Target, an HPr domain-containing protein (the sequence shown may be one domain of it): MTKYTVLLNSIEKIKAFVKTITRYPYDFDLVSGRYTIDAKSIMGIFSLDLSCPLELCVYSDGDEKLKEELAPYLEKKGA
Starting binder, a 90-residue minibinder: SNLRKIYDELSDEVETLEDFEELLVSIMDYLLKQKKDKKVLKPFQDTVLKLTKVIEKNEDAGPEEYKKVLEEAKDDLSKAVDEIEELENN

Here is the predicted structure of the unmutated complex.
């Protein structure tokens, strides 16, 4: 399982994100506080607070192509 | 309200899950652009979560049963729109 932090704060990002991950056979979960939803479901995504960063859980052993395709949606970590 | 107008104009065109998702997209786009208080958005978010589970349970339903599920989903969404309008007026 690989975890990412994503920010999906526009409709265009949400549609592109779902279209991208739907092409992969893995399970994808978005987590916001206590709620976990199927990241491939646009309706599920709309139930989350999209103004805040979300945790994306990808159930795979690592996929470099997927990681590259997810880059536009990742929140840039500040430190 | 503009939210009620969006719902009323698009809901008659909803015949499939994809159509219903586009209705939800239009409503969410409106709400995000309005920068509403989180508590104003909550009826929409709660309704969408409920409807996602209902639609998933009925994915194997025949075309007529599925259409009935979508009509009930539209009714639930209309009630959520009413709740949002009440919160905006208070």
């Amino acid at each position: 399982m690989t975890k990412y932090t994503v920010l999906l704060n526009s409709i265009e990002k949400i549609k592109a994100f779902v279209k991208t991950i739907t092409r992969y056979p893995y399970d994808f979960d978005l987590v916001s506080g206590r709620y976990t939803i199927d990241a491939k479901s646009i309706m599920g995504i709309f139930s989350l607070d999209l103004s805040c960063p979300l945790e994306l859980c990808v159930y795979s052993d690592g996929d470099e192509k997927l990681k590259e395709e997810l880059a536009p949606y990742l929140e840039k970590k500040g430190a | 309200s503009n939210l009620r107008k969006i719902y009323d104009e698009l809901s008659d065109e909803v015949e499939t899950l994809e159509d219903f998702e586009e209705l939800l997209v239009s409503i969410m786009d409106y709400l995000l652009k309005q920068k509403k208080d989180k508590k104003v958005l909550k009826p929409f978010q709660d309704t969408v979560l409920k409807l996602t589970k209902v639609i998933e349970k009925n994915e194997d339903a025949g075309p007529e049963e599925y259409k009935k599920v979508l009509e009930e989903a539209k009714d639930d969404l209309s009630k959520a729109v009413d709740e949002i309008e009440e919160l905006e007026n208070n």

Whether a mutant counts as better or worse here rests on how its interface was judged in a predicted structure, so structures and outcomes alike were computed, not measured.

Introducing L24Y and Q45M into the binder was predicted to lower its affinity for the target, by a clear margin. L24, on the binder's helix 2, had lain against the target's M43 and F46, and Q45, on helix 3, had touched the target's S47. The mutant's placement on the target was not predicted with confidence, so there were no new contacts to compare. One possible reason is that methionine gave up the polar group glutamine had offered beside a serine, but the two edits were never separated. The working design stayed as it was.

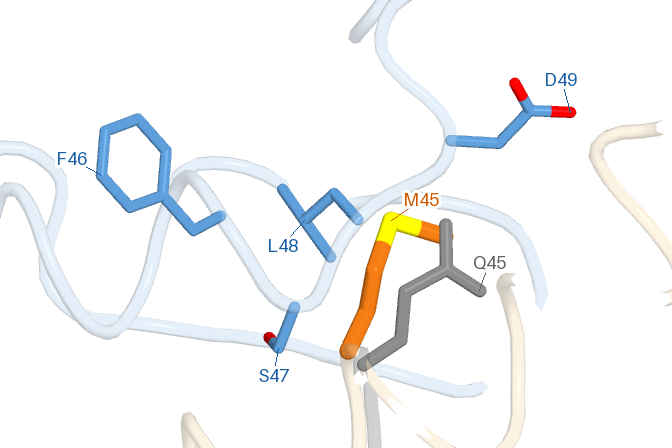
Close-up of Q45M, laid onto the earlier design's pose, with the old side chain in gray, the new one in orange and the target's F46, S47, L48 and D49 in blue. The close-ups each come from a single predicted structure, whose polar contacts are dashed; a bond that most other predictions lack is treated as absent in the text.

Next came the mutant with V25I on helix 2 and V48M on helix 3. Verdict: a much improved binder, by prediction. I25 kept the contacts V25 had made with the target's I11 and F46. M48 kept those V48 had made with F46 and S47 and added the target's M43. The binder's F44, which was not edited, now also met F46. Both new side chains are larger and still hydrophobic, which probably let them fill more of a greasy surface, though the gain can't be divided between them. Both edits were carried forward.

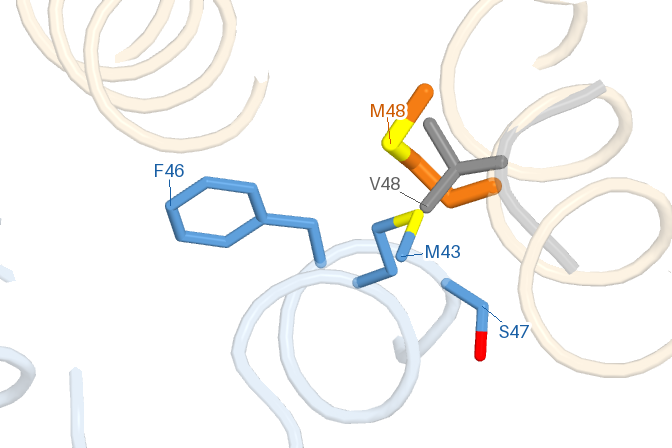
Close-up of V48M with the target's M43, F46 and S47.

Outcome of L17Q with L24I, both on helix 2: the complex with the target was predicted to be about as stable as before. L17 had only grazed the target's M43, and Q17 made no lasting contact. I24 held on to both M43 and F46, as L24 had, and the binder's L51 picked up a contact with M43. Isoleucine and leucine are equally greasy and close in size, which may be why the swap at 24 cost little. The working design was kept.

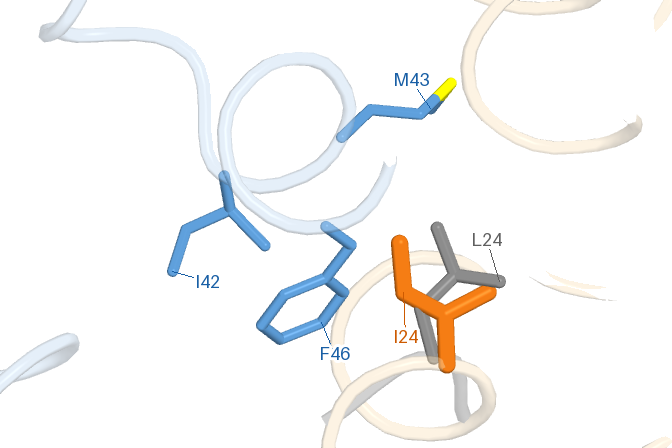
Close-up of L24I with the target's I42, M43 and F46.

Introducing I25M and D29W, neighbors on helix 2, was predicted to lower the binder's affinity for the target sharply. In the working design I25 sat against the target's I11 and F46, and D29 against I11. The model gave no trustworthy placement for the mutant, so the contacts don't show what failed. D29W did replace a small charged side chain with a large, mostly hydrophobic one, and the lost charge may have mattered. Neither edit was kept.

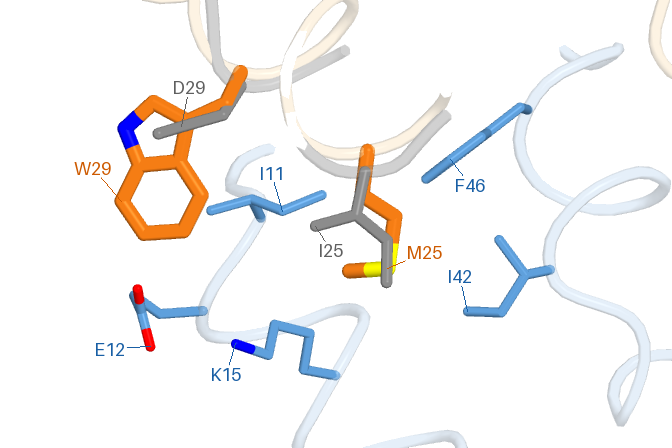
Close-up of I25M and D29W, laid onto the earlier design's pose, with the target's I11, E12, K15, I42 and F46.

The following mutant carried M28I and D29L, again side by side on helix 2. Verdict: a badly impaired binder, as modelled. M28 had rested on the target's I11 and F46, and D29 on I11. Once more the prediction settled on no reliable pose. Position 29 had again lost its charge, which is a possible cause, but M28I changed at the same time and could equally be to blame. The working design was unchanged.

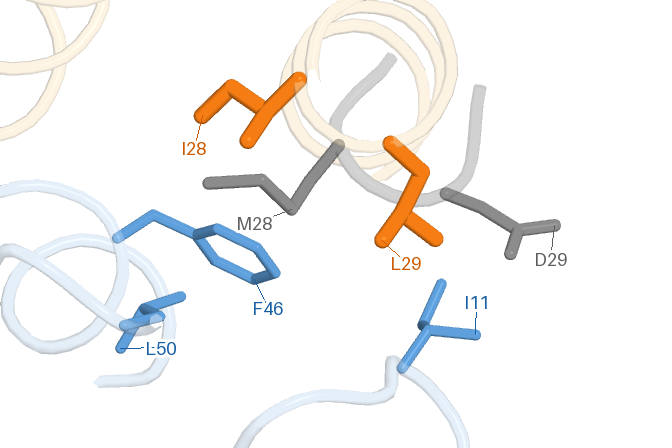
Close-up of M28I and D29L with the target's I11, F46 and L50.

Outcome of M28Q with L32M, both on helix 2: the complex was predicted to be more stable, a clear step up. Q28 kept the contacts with the target's I11 and F46 that M28 had made. L32 had reached only the target's S10, while M32 touched N9, S10, I14 and L50. Methionine's longer, flexible side chain probably explains that wider reach, but which edit brought the gain was not tested. Both became part of the working design.

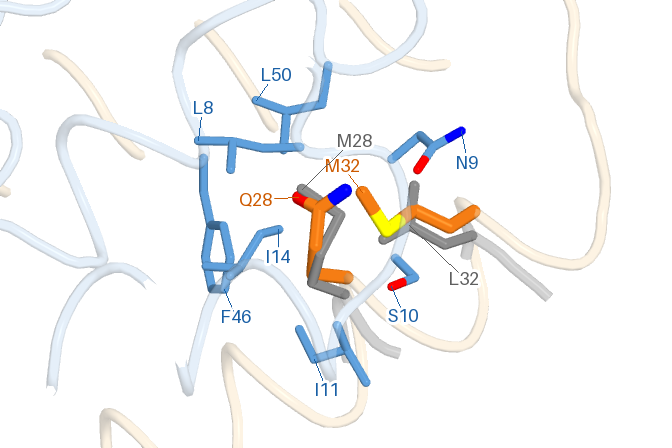
Close-up of M28Q and L32M with the target's L8, N9, S10, I11, I14, F46 and L50.

Introducing Q45R and I55V, both on helix 3, was predicted to keep the binder's affinity for the target about level. Q45 had touched the target's S47, and its side chain had hydrogen-bonded to the backbone of L48. R45 kept S47 and gained D49, but the hydrogen bond was gone. V55 still lay against the target's M43, as I55 had. A positive arginine near a negative aspartate may have made up for the lost bond. The working design stood.

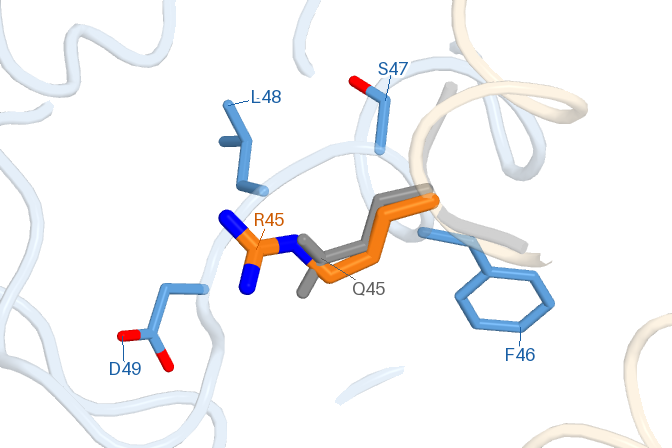
Close-up of Q45R with the target's F46, S47, L48 and D49.

Q45R was then paired with E15K, in a binder loop. Verdict for this mutant: an equivalent binder, by prediction. Position 15 made no steady contact with the target before or after, so reversing its charge had little to act on. R45 again touched S47 and D49, this time forming a salt bridge with D49, and again lost the hydrogen bond to L48. One interaction seems to have been traded for another. Neither edit was adopted.

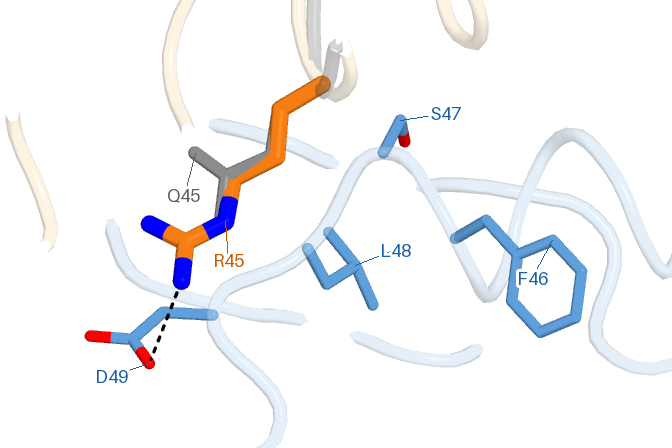
Close-up of Q45R, from the mutant that also carried E15K, with the target's F46, S47, L48 and D49.

Outcome of Q28A, on helix 2, with L51I, on helix 3: the complex was predicted to be strongly destabilized. Q28 had touched the target's I11 and F46, and A28 kept only F46. I51 brushed the target's M43 just as L51 had. Two new contacts, L17 with M43 and I25 with I42, did not rescue the mutant. Alanine is probably too short to cover what glutamine covered, though L51I was never tried alone. The working design was kept.

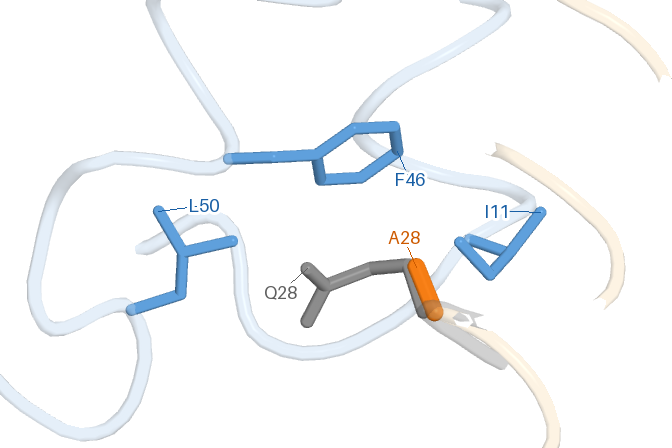
Close-up of Q28A with the target's I11, F46 and L50.

Introducing Q28I on helix 2 and K38Q on helix 3 was predicted to lower affinity for the target by a wide margin. Q28 had been in contact with the target's I11 and F46, and K38 had formed a salt bridge with the target's D49. No dependable pose came out for the mutant. Q28I removed a polar group and K38Q removed a positive charge, and either could have contributed. Both edits were dropped.

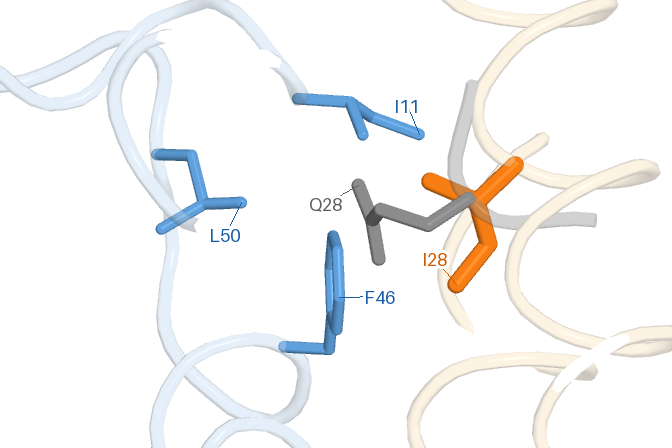
Close-up of Q28I with the target's I11, F46 and L50.

The next mutant had L17H on helix 2 and K42R on helix 3. Verdict: an equivalent binder, as computed. H17 skimmed the target's M43 much as L17 had, and position 42 had no steady contact with either side chain. K42R also kept the positive charge. With so little touching the target at either site, a flat result is unsurprising. The working design did not change.

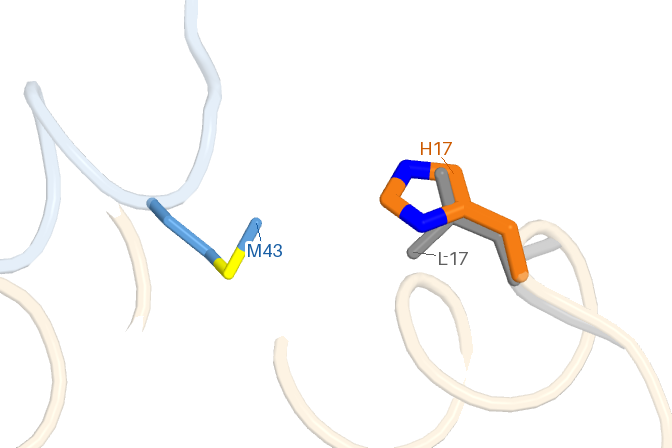
Close-up of L17H with the target's M43.

Outcome of E21K, on helix 2, with L49Q, on helix 3: the complex was predicted to be left about as stable as it was. K21 stayed against the target's I42, as E21 had, despite the reversed charge. L49 had lightly met the target's I37 and S47, while Q49 sat more firmly on S47 alone. Elsewhere I25 gained I42 and M48 lost M43. Glutamine's polarity probably suits a serine, which may have offset the lost hydrophobic contact. Neither edit was kept.

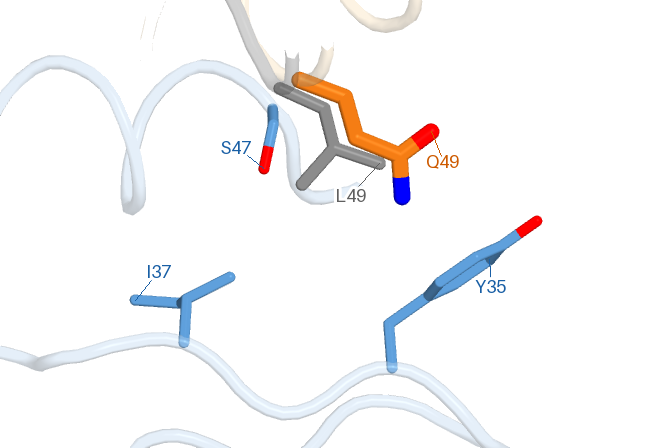
Close-up of L49Q with the target's Y35, I37 and S47.

Introducing K38E and T52N, both on helix 3, was predicted to keep affinity for the target roughly the same. E38 swapped the salt bridge with the target's D49 for a like charge close to it, yet stayed in contact. T52's side chain had hydrogen-bonded to the backbone of the target's G44. N52 instead hydrogen-bonded to S41 and touched M43 and G44. The new contacts at 52 may have offset the poorer charge match at 38. The working design stayed put.

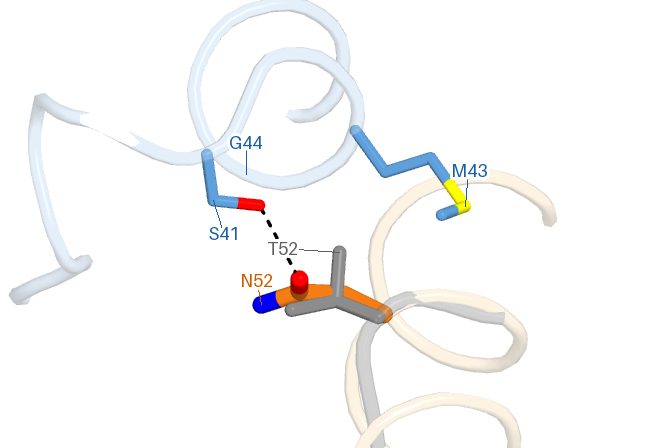
Close-up of T52N with the target's S41, M43 and G44.

Then came the mutant with K38R and F44K, both on helix 3. Verdict: a severely impaired binder, by prediction. K38 had paired with the target's D49, and F44 had lain against the target's F46. The mutant had no pose the model could stand behind. K38R preserved the positive charge, whereas F44K put a charge where an aromatic ring had met another, so F44K is the likelier culprit, though this was not isolated. Both were discarded.

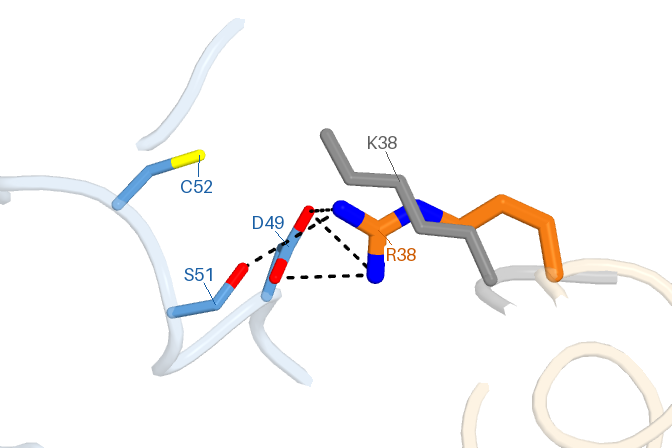
Close-up of K38R with the target's D49, S51 and C52.

Outcome of D29I, on helix 2, with F44V, on helix 3: the complex was predicted to be heavily destabilized. D29 had touched the target's I11, and F44 the target's F46. Again no confident placement was found. The aspartate's charge and the phenylalanine's ring were lost together, and either loss might account for the drop. The working design was retained.

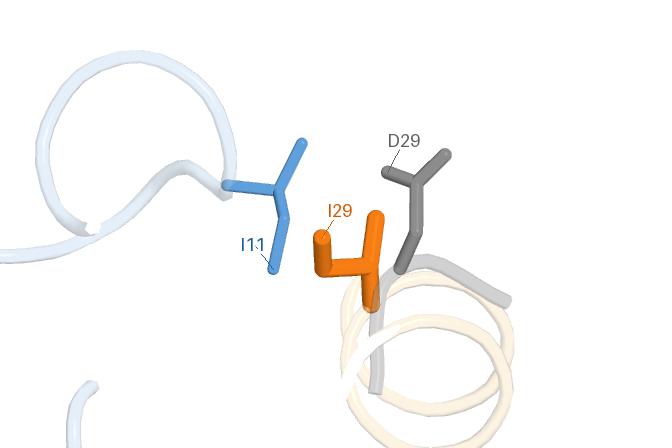
Close-up of D29I, laid onto the earlier design's pose, with the target's I11.

Introducing M32L on helix 2 and M48V on helix 3 was predicted to lower affinity for the target by a clear margin. L32 kept the target's N9, S10 and L50 but lost I14, while V48 still met M43, F46 and S47. Q28 gained L50 and Q45 gained L48, but T52 lost its hydrogen bond to the backbone of G44. Both new side chains are shorter than methionine, which may be why the fit suffered. The edits were not kept.

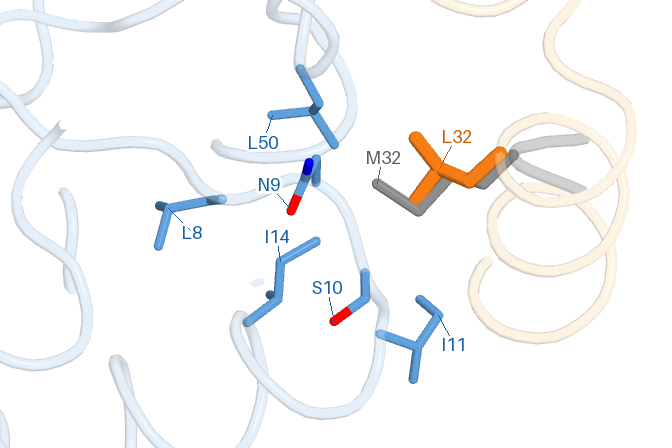
Close-up of M32L with the target's L8, N9, S10, I11, I14 and L50.

The best design overall was therefore the start plus V25I, V48M, M28Q and L32M, with a predicted interface far better than the starting one: SNLRKIYDELSDEVETLEDFEELLISIQDYLMKQKKDKKVLKPFQDTMLKLTKVIEKNEDAGPEEYKKVLEEAKDDLSKAVDEIEELENN

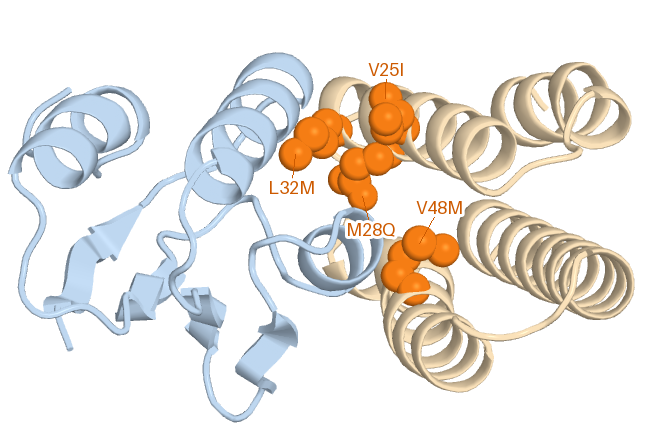
The whole final complex, with the target in pale blue, the binder in pale orange and the side chains that differ from the start as orange spheres.

What the predictions favor for this target is a hydrophobic core with polar groups around it. The core faces the target's I11, M43 and F46, and the binder meets it from helix 2 with L24 and I25 and from helix 3 with F44, M48 and I55. Greasy side chains of good size suit these positions. Isoleucine at 24 and valine at 55 were tolerated, and F44 is best left aromatic, since both mutants that changed it did very badly, each alongside another edit.

Methionine looks best at 32, where it reaches the target's N9, S10, I14 and L50, and at 48. Both methionines arrived in improved mutants, and shortening them together was unfavorable, but neither was tested alone.

Position 28 favors glutamine, with alanine and isoleucine best avoided. D29 is best left alone: tryptophan, leucine and isoleucine each appeared in a mutant that fared far worse, always with a partner edit.

Around the target's S47, L48 and D49, polar side chains do well. Glutamine or arginine served at 45, while methionine there came with a loss. K38 pairs with D49, but the level result with K38E suggests that the salt bridge is helpful rather than essential. At 52, threonine and asparagine both found hydrogen bonds. Positions 15, 17, 21, 42 and 49 tolerated the changes tried, so they are poor places to look for large gains.